# Tuning a helical minibinder against a Ralstonia CopC domain protein

The starting design is an 86-residue minibinder that lays two helices against a CopC domain-containing protein from Ralstonia.

Target sequence: MLSTFRIAQACVAVGAALTTSLALAHPKLLSANPADKSVGPAPAQIALHFSEKLVAQFCDATLIMNAASGSTNVAAKVATSSDGRTLTVSPTQPLAPGAYRVDWHVVAADTHRVTGNLTFQVK

Starting design: SQLQQRFAAEDRALRQRYEAEGKALIQFYLRLMDEARREGGDSPEARARVAELKQAEPETMREVRAELAQRMRELQAQHAREAAQQ

Co-folded model of the target and the binder:
Amino acid sequence: MLSTFRIAQACVAVGAALTTSLALAHPKLLSANPADKSVGPAPAQIALHFSEKLVAQFCDATLIMNAASGSTNVAAKVATSSDGRTLTVSPTQPLAPGAYRVDWHVVAADTHRVTGNLTFQVK
Amino acid sequence: SQLQQRFAAEDRALRQRYEAEGKALIQFYLRLMDEARREGGDSPEARARVAELKQAEPETMREVRAELAQRMRELQAQHAREAAQQ
């Protein structure tokens, strides 16, 4: 995915304005179930685990099924977990075999908004 | 038609959802700036935090507007497919 590596330039030792060291505050997707690019049975729920606590109000995701005739939004409920670090996407009906994509965005408590996607196939 | 009235209602709902989220995000950024000033006063750390938030807010708003545009295009494509099947 597009990573906007606005890298803090950490190599300057002389009193130059410190580059921001706040890159550690960006939420990172640590893991997903189903795993990115995996092939497997239809999940009842898609779980995206993040490195930081999320602000649920500003997090969302879209589940998309890719077919030869085009892409279709798949109805799903989106929520955050009780610990606030997992974004869950729960289809309202069982997923048919096929290729799927989750387009997600999250806002962490540190204010940063990050977007990404996850793909998987259902056999 | 009833189909076109439903399409228009769905368009409005999607726009309204994103507009409400955008307004709430702006207020969220403002609260964080106020909090940084209360906690750190006029310290260099507080000023740097406020400057970071001021820089991040418009970038976030641009991303929200771009996402709305993408969702609207997808919704219009879905409406076109549905209308062609009627």

Every structure and every effect on binding described here comes from prediction, so each is a plausible estimate and none is a measurement.

Helix 1 of the binder covers a hydrophobic target loop: A24, L25 and F28 rest against target F58, and F28 also reaches target V55. On the same helix, Y29 hydrogen-bonds to the backbone of target T111, and R17 forms a salt bridge with target D60.

Helix 2 lies along the target's strands. Binder T60 and V64 sit against target R113, while binder E67 pairs with that arginine's charge and hydrogen-bonds to target H105. Binder R71 adds a hydrogen bond to target T62. Each mutant is compared with the parent sequence, meaning the best design up to that point, and all substitutions are in the binder.

## 1. E21F and R71L

Together, E21F in helix 1 and R71L in helix 2 rank worse than the parent sequence. E21 originally grazes target F58, and R71 donates a hydrogen bond to target T62 that leucine cannot supply. The mutant has no reliable predicted placement, so neither substitution can be singled out. Both are dropped.

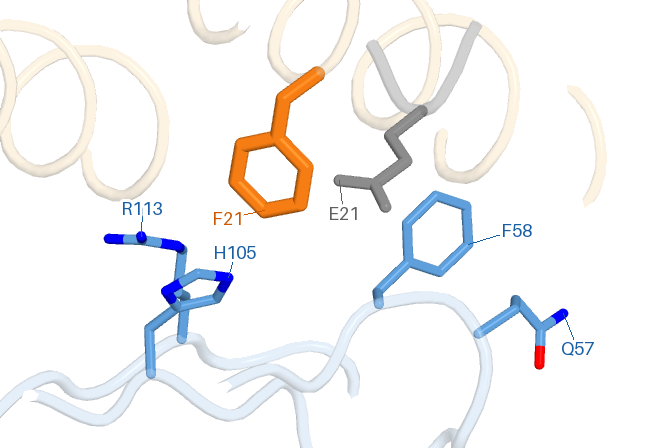
E21F, with the old side chain in gray, the new one in orange, and target Q57, F58, H105 and R113 in blue. Only one of the repeated predictions is pictured each time, with dashes for its possible hydrogen bonds; the text counts only contacts that most of the models share.

## 2. L53S

L53S leaves the ranking about where it is. This helix 2 leucine only brushes target T111, and the smaller, polar serine makes no lasting contact, while binder E63 settles against target R113. The leucine seems to contribute little in this setting, but with no gain from replacing it, it stays.

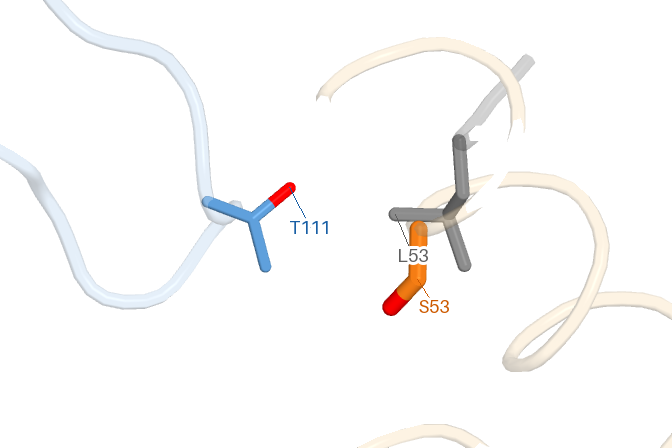
L53S beside target T111.

## 3. F28K and R49A

The mutant carrying F28K and R49A ranks worse. In the parent sequence, F28 covers target V55 and F58, whereas R49 in helix 2 just reaches target T111. No dependable arrangement is predicted after the change. Putting a charge against the hydrophobic loop is the likelier cause, although the pair does not isolate it.

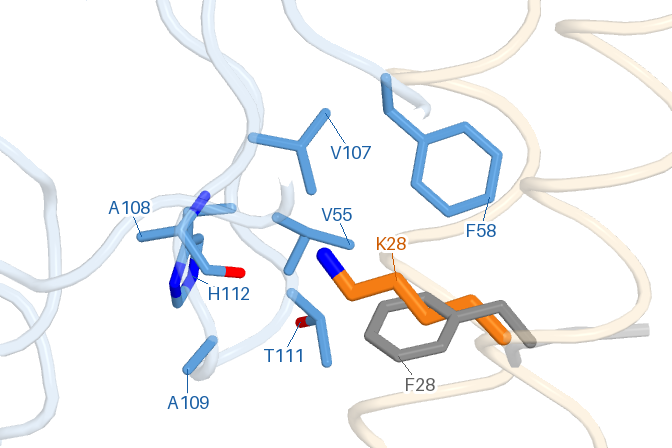
F28K laid onto the parent's pose, near target V55, F58, V107 and T111.

## 4. E52D

With E52D, the design ranks about the same. The helix 2 glutamate makes glancing contact with target L22, and aspartate, equally charged but one carbon shorter, has no consistent partner. Binder E21 picks up a hydrogen bond to target H105 without evident benefit, and the substitution is not kept.

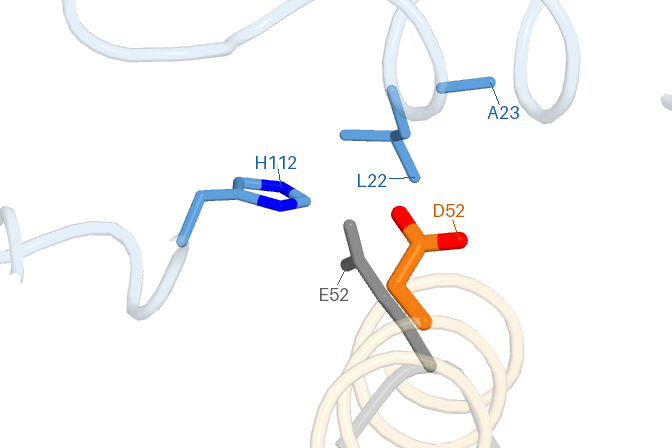
E52D with target L22, A23 and H112.

## 5. E52K

Reversing the same charge through E52K also ranks level with the parent sequence. Lysine loses the faint contact with target L22, the binder shifts, and the salt bridge from binder R17 to target D60 disappears. This suggests that neither that bridge nor the charge at position 52 matters much. E52 remains.

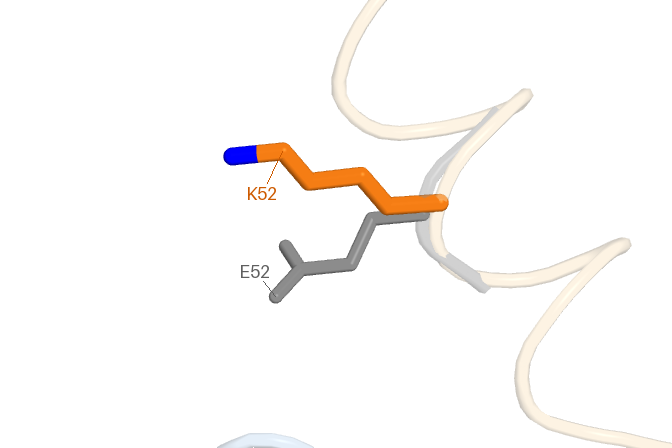
E52K, with the old binder laid onto the new pose and no target residue close enough to draw.

## 6. E74W

E74W makes no real difference to the ranking. The glutamate, late in helix 2, has no stable contact here, while tryptophan lies against the target strand residues R101 and D103. Covering charged groups with a large ring may cost as much in lost hydration as it gains in packing. The parent sequence stands.

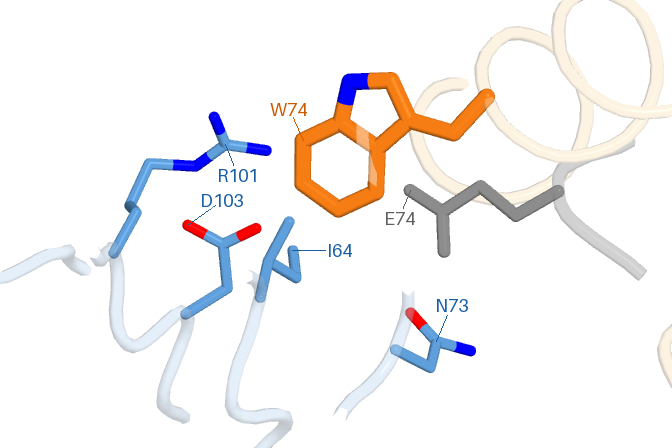
E74W among target I64, N73, R101 and D103.

## 7. E63S

E63S ranks far better and becomes the parent sequence. The helix 2 glutamate hardly meets target R113, despite their opposite charges. Serine nestles against that residue and hydrogen-bonds to it, with the binder backbone taking part too. A short polar side chain probably lets the helix fit the target strand more closely. Binder R17 loses its bridge to target D60, again suggesting that this pairing is dispensable.

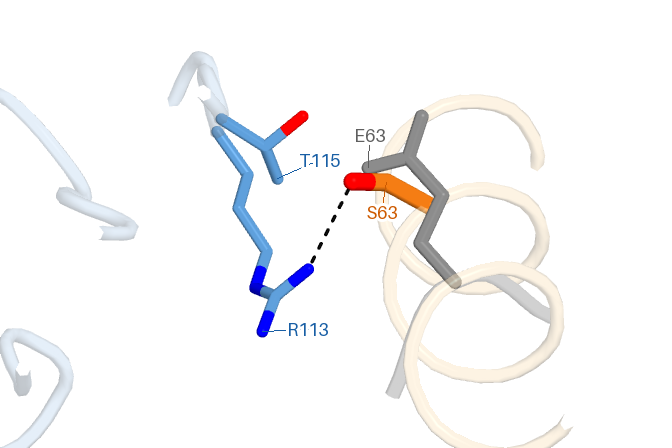
E63S next to target R113 and T115.

## 8. A24V and R49T

Combining A24V with R49T ranks far worse. Beforehand, A24 sits against target F58 and R49 skims target T111; afterwards, the binder cannot be placed with confidence. Both new residues branch at the beta carbon, which helices tend to disfavor, and valine may also crowd the target's ring. Their separate effects are unknown, and neither is retained.

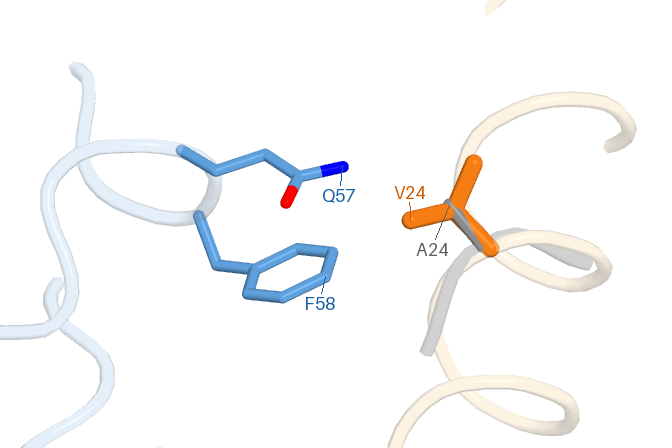
A24V laid onto the parent's pose, with target Q57 and F58.

## 9. S63Q

Lengthening position 63 with S63Q ranks worse. Glutamine still lies against target R113, but a hydrogen bond to that residue's backbone replaces serine's bonding pattern. Since both glutamate and neutral glutamine trail serine, length seems more important here than charge. Serine is kept.

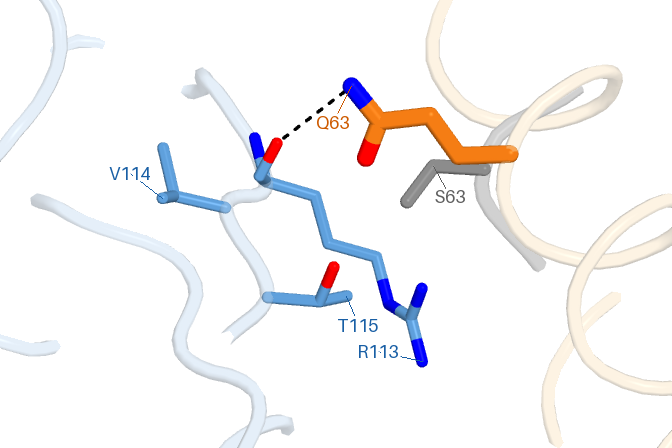
S63Q alongside target R113, V114 and T115.

## 10. T60K

The T60K mutant ranks far worse. Threonine in helix 2 rests against target R113, and the lysine version yields no trustworthy pose. A long, positive side chain beside arginine plausibly brings both crowding and repulsion, so the two effects cannot be told apart. T60 stays.

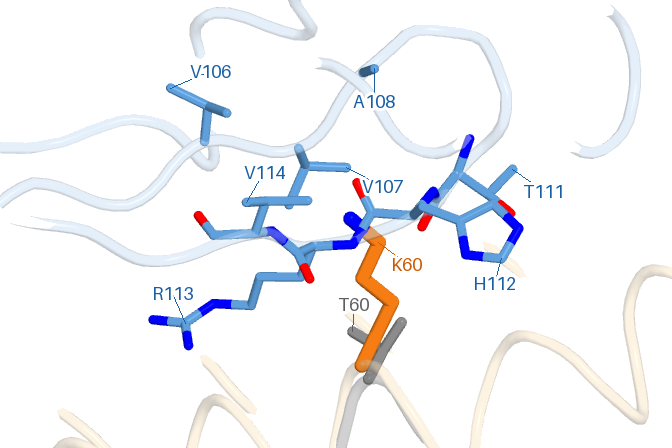
T60K laid onto the parent's pose, near target V107, T111, H112 and R113.

## 11. A24I

On its own, A24I ranks worse and is set aside. Isoleucine contacts target F58 just as alanine does, so the contacts alone do not explain the drop. One reading, consistent with the earlier valine-containing mutant, is that a small side chain lets helix 1 sit more comfortably on the loop.

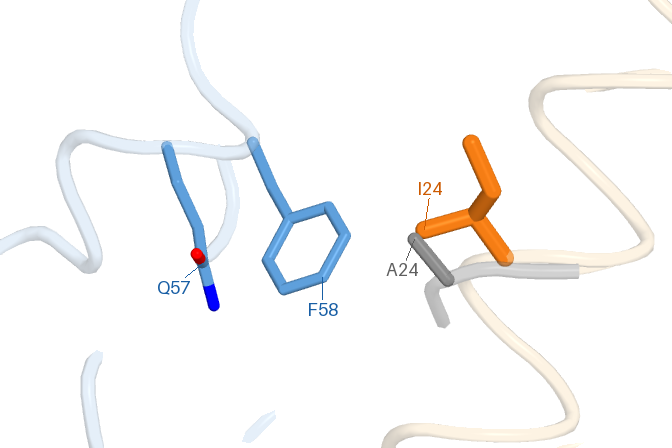
A24I facing target Q57 and F58.

## 12. F28Y

F28Y ranks about even with the parent sequence. Tyrosine preserves the packing against target V55 and F58, which suggests that the aromatic ring does the work and the added hydroxyl is tolerated. Phenylalanine carries forward.

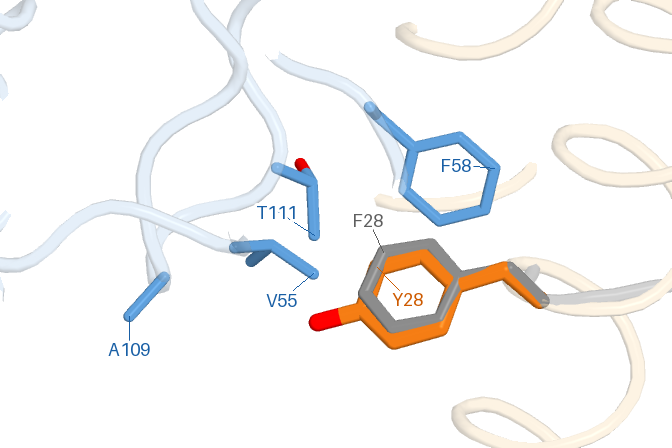
F28Y with target V55, F58, A109 and T111.

## 13. E74Y

The ranking holds steady with E74Y. In the current parent sequence, E74 forms a salt bridge with target R101 but also lies near the like charge of target D103. Tyrosine touches both only lightly. Removing an attraction and a repulsion together may roughly cancel out, and glutamate stays.

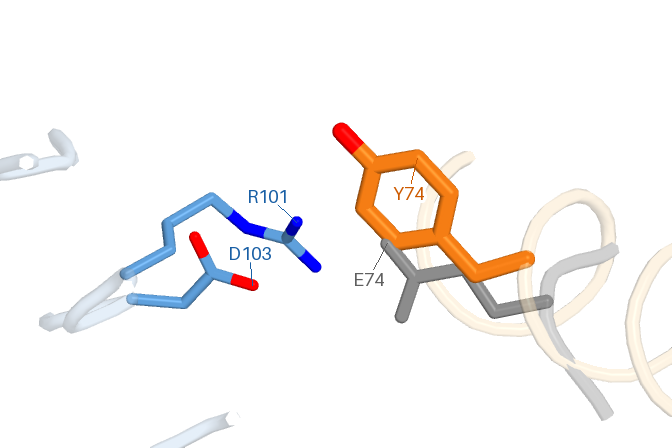
E74Y beside target R101 and D103.

## 14. V64Q

V64Q ranks worse. Both side chains reach from helix 2 to target R113, but contacts on helix 1 rearrange: binder E21 gives up a salt bridge with target R113 and leans on target F58, while binder F28 meets target T111. Compact, nonpolar valine may hold the arginine in a better position for its other partners. V64 is retained.

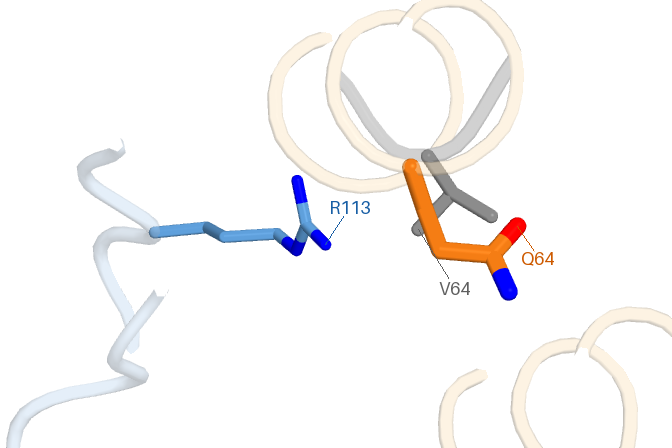
V64Q against target R113.

## 15. R71K

R71K ranks better and joins E63S in the parent sequence. By this stage, R71 has no persistent target contact, its initial hydrogen bond to target T62 being absent. Lysine lies against target D103 and forms a salt bridge with it. The shorter side chain appears to place its charge well enough to outweigh the nearby positive charge of target R101.

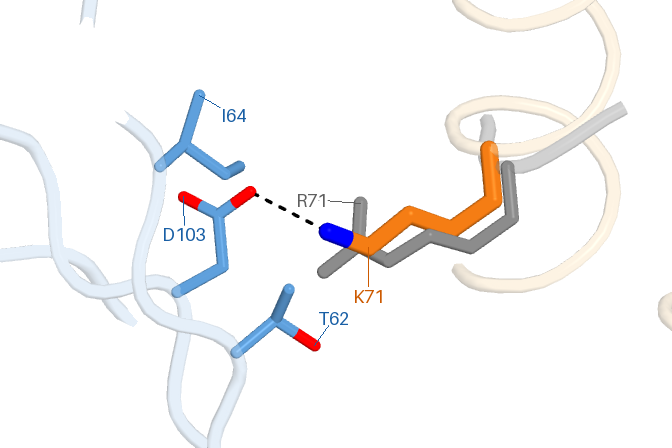
R71K with target T62, I64 and D103.

## 16. L32K and A56I

Made together, L32K and A56I rank far better, and both are carried forward. On helix 1, L32 scarcely reaches target T111, whereas lysine lies against it. On helix 2, A56 only skirts target T111 and H112, whereas isoleucine presses on the histidine. Binder F28 also gains contact with target T111, and binder S63 loses its packing against target R113 but keeps its hydrogen bonds. The pair seems to enclose this end of the target strand more fully, though neither substitution can be credited alone.

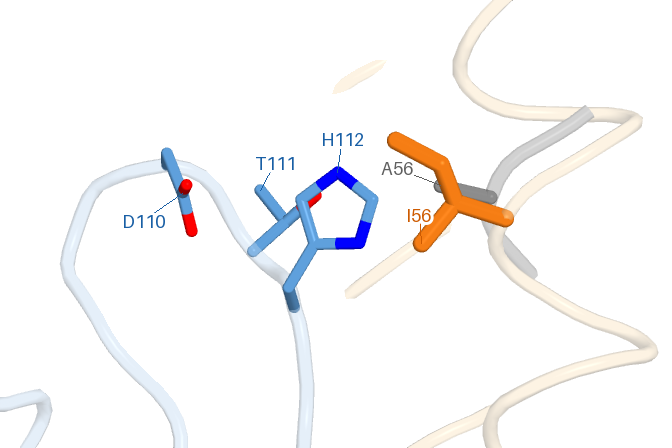
A56I near target D110, T111 and H112.

## The resulting design

The best design overall carries L32K, A56I, E63S and R71K. It ranks far better than the start, and its interface is predicted with confidence.

Final sequence: SQLQQRFAAEDRALRQRYEAEGKALIQFYLRKMDEARREGGDSPEARARVAELKQIEPETMRSVRAELAQKMRELQAQHAREAAQQ

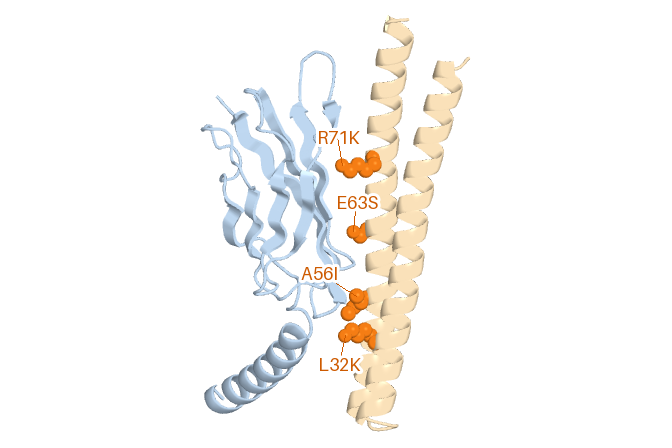
The whole final complex, with the target in pale blue, the binder in pale orange and the side chains that differ from the start as orange spheres.

## What this target wants from a binder

At the target loop bearing V55 and F58, the predictions favor a hydrophobic face on helix 1: a small alanine at 24, leucine at 25 and an aromatic ring at 28, either phenylalanine or tyrosine. Around target T111 and H112, they favor close packing from both helices, provided by binder K32 and I56 as a pair, alongside Y29 and its hydrogen bond to the target backbone.

Target R113 is the hub for helix 2. The preferred surroundings are compact threonine and valine at binder positions 60 and 64, a short hydrogen-bonding serine at 63, and glutamate at 67 to meet the arginine's charge and target H105. Further along, lysine at binder position 71 suits target D103.

The predictions argue against bulky branched residues at binder position 24, lysine at 60, long side chains at 63, glutamine at 64 and, less certainly, a charge at 28. The substitutions tried at 52, 53 and 74 change little. Predicted binding seems to depend most on how closely each side chain fits around target F58 and the strand from T111 to R113.